An antibody Fv against a viral tail protein

A lone tyrosine stood on a strand of the target, a tail protein from a viral metagenome, with hydrophobic side chains beside it and aspartate-rich loops nearby. An antibody Fv directed at this site was mutated in rounds, each compared with the best design so far, called the reference. All structures and binding outcomes were predicted by computation, and none was measured.

Target sequence: MVDALLKPIQKARIHNIAVSSGADFLATDLSPSKPPTLFRVMISVDTATRFSAYLIFNGADVVISHFNQGIDLVANCLYIFDILVGSLDTINFIVDDDVTINDFTVQEITAGTQ

Starting design: VH: QVQLQQSRAELARPGASVKMSCKASGYNILLGTMQWVKQRPGQALEWIGYIRLAIDSIKNNQKFKDKATLTADKSSSTAYMQLSSLTSDDSAVYYCARWRNAESYWGQGTTLTVSS VL: DIVLTQSPAILSVTPGDSVSLSCRASQSVKDVLHWYQQRSHESPRLLITYASKLASGIPSRFSGNGSGTDFTLNINSVETEDFGMYFCQQNLRLPHTFGGGTKLEIK

This is the structural model for those sequences.
Amino acid sequence: MVDALLKPIQKARIHNIAVSSGADFLATDLSPSKPPTLFRVMISVDTATRFSAYLIFNGADVVISHFNQGIDLVANCLYIFDILVGSLDTINFIVDDDVTINDFTVQEITAGTQ
Amino acid sequence: QVQLQQSRAELARPGASVKMSCKASGYNILLGTMQWVKQRPGQALEWIGYIRLAIDSIKNNQKFKDKATLTADKSSSTAYMQLSSLTSDDSAVYYCARWRNAESYWGQGTTLTVSS
Amino acid sequence: DIVLTQSPAILSVTPGDSVSLSCRASQSVKDVLHWYQQRSHESPRLLITYASKLASGIPSRFSGNGSGTDFTLNINSVETEDFGMYFCQQNLRLPHTFGGGTKLEIK
Repeated sequence: MVDALLKPIQKARIHNIAVSSGADFLATDLSPSKPPTLFRVMISVDTATRFSAYLIFNGADVVISHFNQGIDLVANCLYIFDILVGSLDTINFIVDDDVTINDFTVQEITAGTQ
Repeated sequence: QVQLQQSRAELARPGASVKMSCKASGYNILLGTMQWVKQRPGQALEWIGYIRLAIDSIKNNQKFKDKATLTADKSSSTAYMQLSSLTSDDSAVYYCARWRNAESYWGQGTTLTVSS
Repeated sequence: DIVLTQSPAILSVTPGDSVSLSCRASQSVKDVLHWYQQRSHESPRLLITYASKLASGIPSRFSGNGSGTDFTLNINSVETEDFGMYFCQQNLRLPHTFGGGTKLEIK
């Protein structure tokens, strides 16, 4: 098996930051570099909570994706999720409960980024 | 432009219920949270709760858990707060406010007067 | 509940003065503290978010600093439009709470 070398681009990082359930994770929604784009999301939280994303299509239509099949993340466990984001779309992240984010990263993994 | 238009002032009797509205325009009501806040004359603001409509999440201050019921309607871009079992202590101005991405916009407030 | 204590309760100043308003939390709110202005008969207006970030459309004479439990709102060269009430808010932990306010009034 021979594949192209993938070069992840870090789009966001949060480390040891408290987040209110009434706030989005990021002050600015993330945009992909070139579609279709795979965003790899890594997260660990200090308190069990449901973790979800806003997908905002073409600046207007909002769709919610519940990570982990809508099941709460286990506290202090590292999770990795992949989600596709279209060229005219943006993404941001929310939780149901007030937590401290132990670590959160978003990497963009695009085909042909060598 | 983002606007939050709240319903008209209410006059109610003790023991009644009222339902206030907060109509959002210029913004998708699924983004962020809609907050509700109480302010009695000359007093500090009290947080009642919020609804995050996108995930059907409602968070209430325990002090208001049996007093205030928060709902919202996506199709009309309107959030609602119902206050039940009214007493004179419920006489106040009630604000709705939208919070998203470190920004907030506030409605003009709805004054509730509860008197015999 | 996290209690926010604001001081002074009343601050009388002349336009052109520079002032500092204090907000103290009963336990750490890290940097998740926001400042609001409320003029008479108006809705609150966001001034400072996350302790130090100036909100959109707010004049640069406003600034904030602090973290943990002690926070300060600074107004450099107070203008006549600045008189009114100032509140701090934490929304790090439920229930979200507000301070009791500082009234900024003309001397």

Numbering runs sequentially along each chain, without an antibody scheme. Antibody residues are marked VH or VL, and unmarked residues belong to the target.

At the start, VH L30 and VH L31 in CDR-H1 covered a patch formed by Y54, I56 and V62. VH R52 and VH K59 in CDR-H2 and VH R100 in CDR-H3 paired with aspartates, while CDR-L3 reached A18, S20 and D98.

Round 1 tested VH N101→Q in CDR-H3, where the asparagine rested against A27. Predicted binding was stronger, and the mutant became the reference. Glutamine kept that contact, touched D24 and hydrogen-bonded to D29, although VL N91 lost its bond to S20. The extra methylene probably brought the amide within reach of the acidic loop.

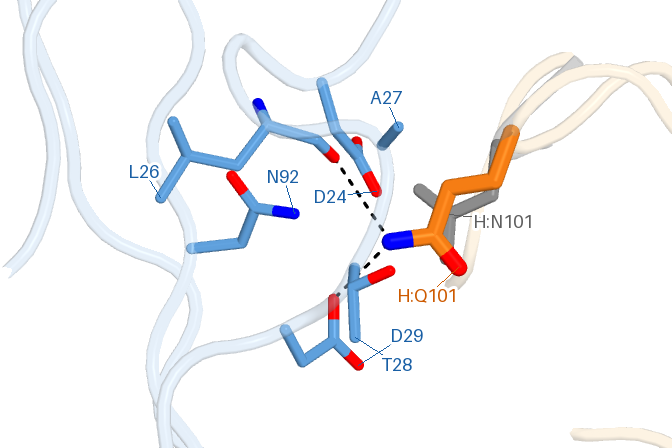
VH N101→Q, with the old side chain in gray, the new one in orange and target residues including D24, A27 and D29 in blue. The close-ups each come from a single predicted structure, whose polar contacts are dashed; the description keeps to bonds found in a majority of the models.

Round 2 combined VH Y50→F + VH S57→N in CDR-H2. The tyrosine lay against G22, and the serine only grazed D96. The pair was predicted to bind more tightly and was carried forward. Phenylalanine covered S21 and G22, while asparagine hydrogen-bonded to the D96 backbone. Y54 lost three hydrogen bonds to the antibody and gained one from VH R100. Either mutation could have supplied the benefit.

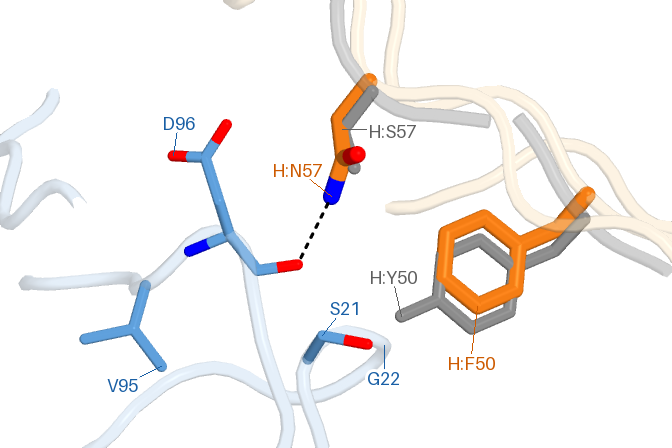
VH Y50→F + VH S57→N beside S21, G22 and D96.

Round 3 tried VH N28→Q + VH A54→D. The CDR-H1 asparagine bonded to the A60 backbone and touched V62, and the CDR-H2 alanine sat against I64. Predicted binding was weaker, so the reference stood. Glutamine lost the A60 bond, and VH R52 lost two bonds to the target backbone. Aspartate remained against I64, a poor partner for a charge, but the two mutations' costs could not be separated.

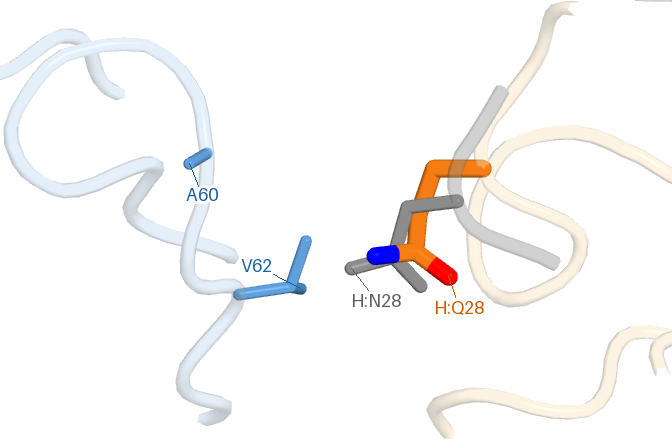
VH N28→Q beside A60 and V62.

Round 4 made VH R52→V + VL R93→H. The VH arginine bonded to the backbones of S21, G22 and A23, formed a salt bridge with D24 and leaned on I94. The VL arginine, in CDR-L3, merely brushed the target. Predicted binding was far weaker, and both mutations were dropped. Neither replacement made more than glancing contact. Loss of the VH arginine's polar network seemed the likelier cause, though this round did not isolate it.

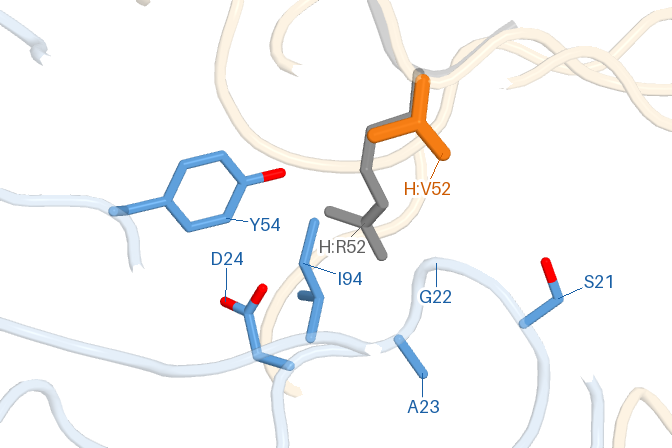
VH R52→V with S21, G22, A23 and D24.

Round 5 introduced VH A54→W at the contact with I64. The mutant was predicted to bind far more weakly and was set aside. It could not be placed reliably on the target, leaving no contacts to interpret. The rigid indole may have been too large for the space.

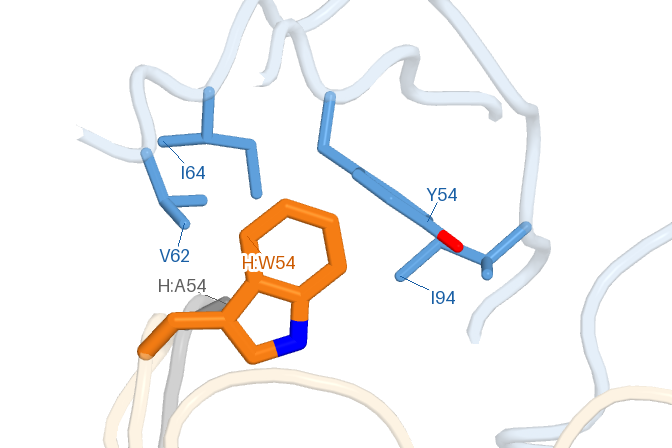
VH A54→W with Y54, V62 and I64.

Round 6 examined VH R52→Y + VH K59→Y. The arginine held the loop from S21 to D24, while the lysine bonded to the D96 backbone and paired with D97. Predicted binding was much weaker, leaving the reference in place. VH Y52 touched G22 and I94 without polar bonds, and VH Y59 hydrogen-bonded to D96 and D97. Giving up two salt bridges on an acidic surface was probably costly.

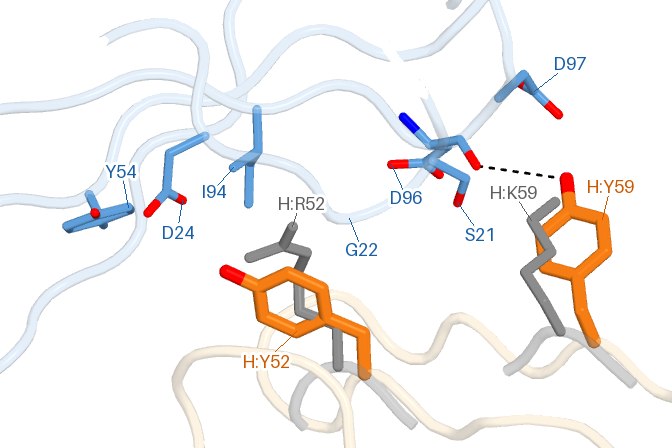
VH R52→Y + VH K59→Y with G22, D24, I94, D96 and D97.

Round 7 paired VH N28→W + VH A54→W, replacing the asparagine at A60 and V62 and the alanine at I64. With far weaker predicted binding, the pair was discarded. VH W28 found no stable contact, VH W54 only skimmed V62, and neighboring VH I55 lost R50 and H66. Bulk may have displaced CDR-H2, consistent with round 5.

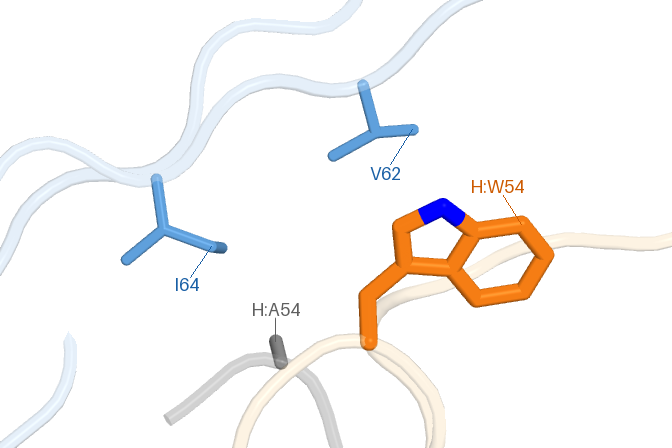
VH A54→W beside V62 and I64.

Round 8 tested VH I55→V + VH N57→D. The isoleucine lay against H66 and I94 and bonded through its backbone to R50, and the asparagine bonded to D96. This variant was predicted to bind much more weakly and was not kept. Valine retained hydrophobic contacts but lost the R50 bond. Aspartate placed a negative charge near D96, and the salt bridge from VH K59 to D97 disappeared. Repulsion was a plausible cause, though valine may have contributed.

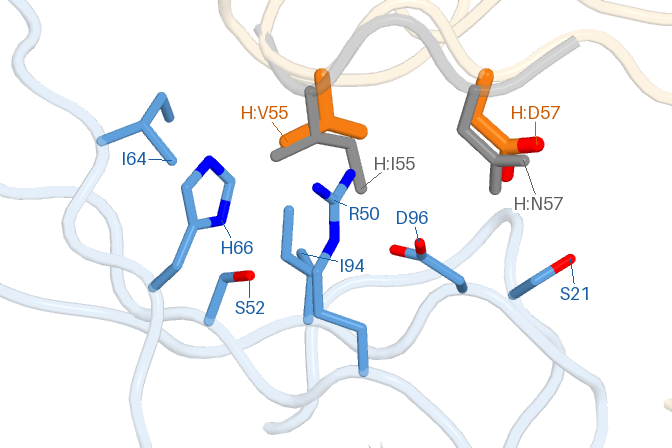
VH I55→V + VH N57→D with R50, H66, I94 and D96.

Round 9 returned to the alanine against I64 with VH A54→M. Predicted binding was about the same, and alanine stayed. Methionine reached Y54 as well as I64, but contacts elsewhere with V62, D96 and Y54 lapsed. A flexible side chain apparently fitted where tryptophan had not, without net gain.

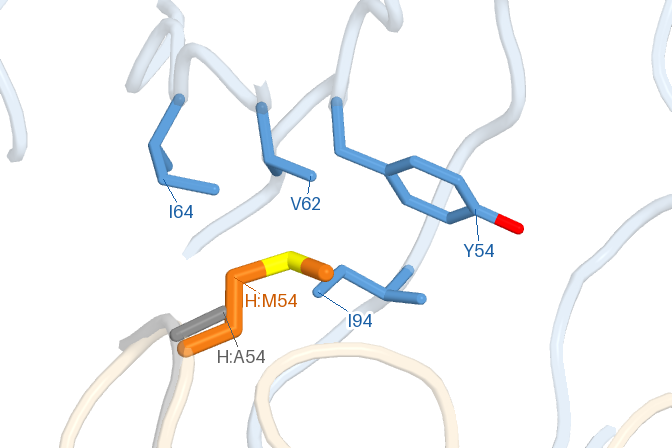
VH A54→M with Y54, V62 and I64.

Round 10 restored two starting residues, VH F50→Y + VH Q101→N. The phenylalanine covered S21 and G22, and the glutamine by then bonded to both D24 and D29. Predicted binding was weaker, so the reference held. Tyrosine added hydrogen bonds to S21 and G22, but asparagine reached neither aspartate. This agreed with round 1 and left the effect of the tyrosine hydroxyl unresolved.

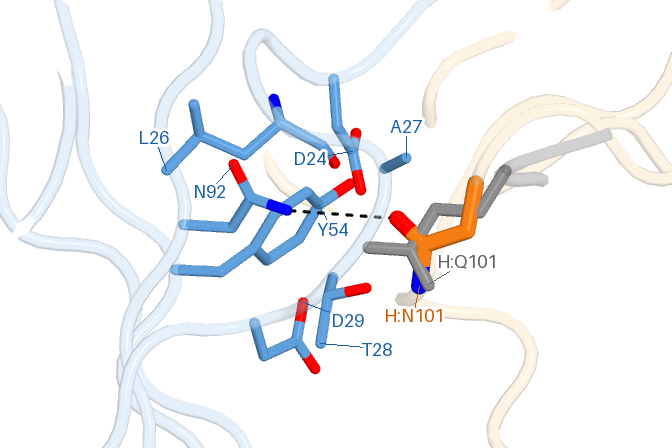
VH Q101→N with D24, A27 and D29.

Round 11 exchanged isomers with VH I55→L, at the residue touching R50, H66 and I94. Predicted binding was essentially unchanged, and isoleucine was retained. Leucine preserved the R50 bond and the I94 contact while trading H66 for D96, apparently an even exchange.

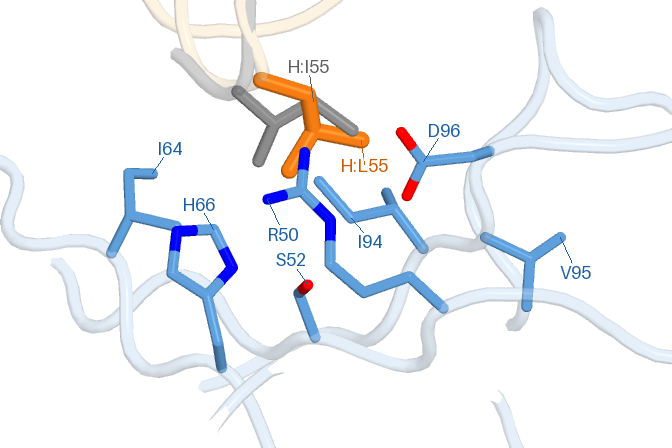
VH I55→L with R50, H66, I94 and D96.

Round 12 made VL L92→H in CDR-L3, where leucine rested on A18. The mutant was predicted to bind more weakly and was dropped. Histidine scarcely met the target, and VH R52 lost its bonds to S21 and A23. New contacts from CDR-L1 to A18 and T100 seemingly did not compensate, suggesting that a nonpolar side chain suited this position better.

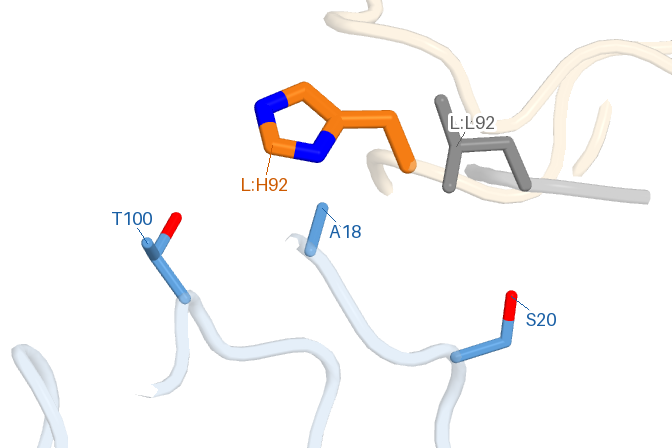
VL L92→H with A18, S20 and T100.

Round 13 tried VL L94→I in the same loop, where leucine touched D98 and bonded to it through the antibody backbone. Predicted binding was stronger, giving a new reference. Isoleucine made the same contacts, and VH R100 ceased to rest against Y54. The contacts did not explain the gain.

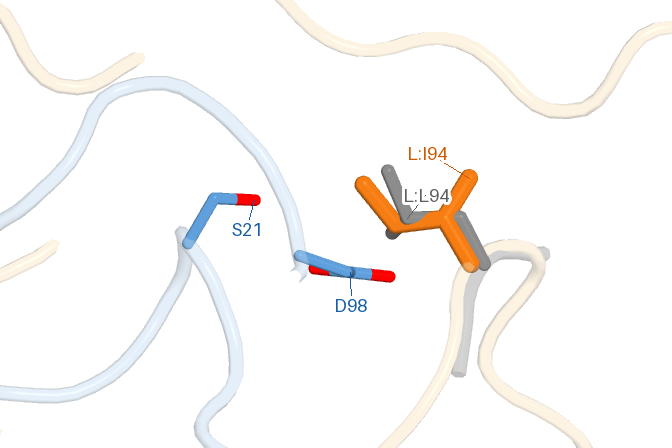
VL L94→I beside S21 and D98.

Round 14 tested VH R52→V alone, replacing the arginine that held S21 through D24 and touched I94. Predicted binding was weaker, and arginine remained. Valine only brushed G22 and I94, and VH F50 lost G22, although other residues gained contacts with S21 and D24. A short nonpolar side chain evidently could not replace the guanidinium's charge and hydrogen bonds.

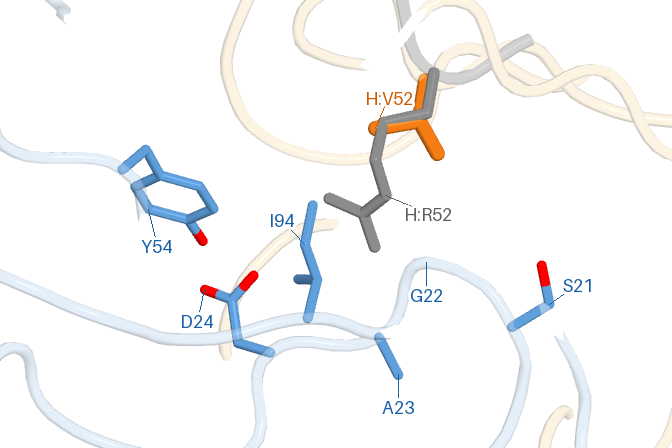
VH R52→V with S21, G22, A23, D24 and I94.

Round 15 introduced VH G32→R in CDR-H1, where glycine had no persistent contact in the reference. Predicted binding was far weaker, and the mutation was rejected. No dependable model of the complex emerged, so the cause remained uncertain. The loop may have needed glycine's small size or backbone freedom.

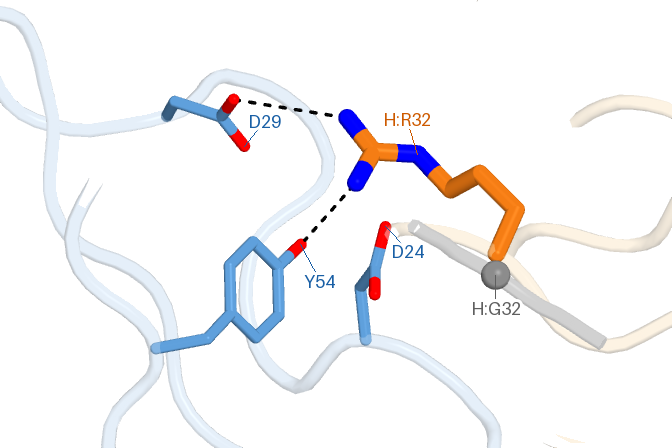
VH G32→R with D24, D29 and Y54.

The best design was the reference from round 13, carrying VH Y50→F + VH S57→N + VH N101→Q + VL L94→I. It was predicted to bind far more tightly than the start, with a confidently modelled interface.

Final design: VH: QVQLQQSRAELARPGASVKMSCKASGYNILLGTMQWVKQRPGQALEWIGFIRLAIDNIKNNQKFKDKATLTADKSSSTAYMQLSSLTSDDSAVYYCARWRQAESYWGQGTTLTVSS VL: DIVLTQSPAILSVTPGDSVSLSCRASQSVKDVLHWYQQRSHESPRLLITYASKLASGIPSRFSGNGSGTDFTLNINSVETEDFGMYFCQQNLRIPHTFGGGTKLEIK

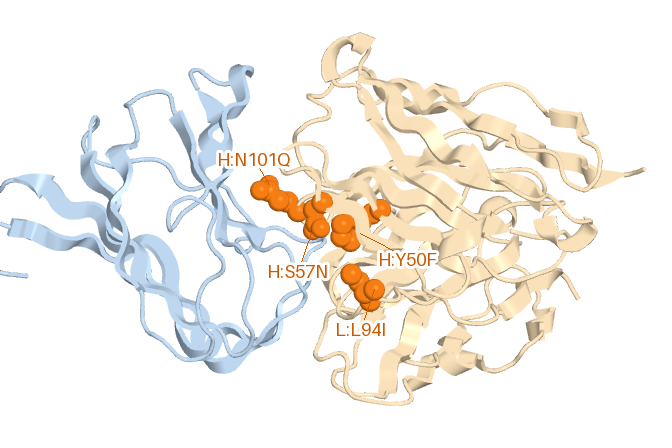
The final complex, with the target in pale blue, the antibody in pale orange and side chains that differ from the start as orange spheres.

The predictions favored a binder that met the target's acidic loops with positive charges and neutral amides. VH R52 held D24 and the adjoining backbone, VH R100 and VH Q101 engaged D24 and D29, and VH N57 and VH K59 covered D96 and D97. Nonpolar side chains carried much of the rest: VH L30 and VH L31 around V62, an aromatic ring at VH 50 over G22, isoleucine or leucine at VH 55, leucine at VL 92 and isoleucine at VL 94. VH 54 accepted alanine or flexible methionine.

The predictions disfavored removing VH R52, placing tryptophan at VH 54, arginine at VH 32 or histidine at VL 92. Aspartate at VH 54 or VH 57 also looked best avoided, although each was tested only alongside another mutation.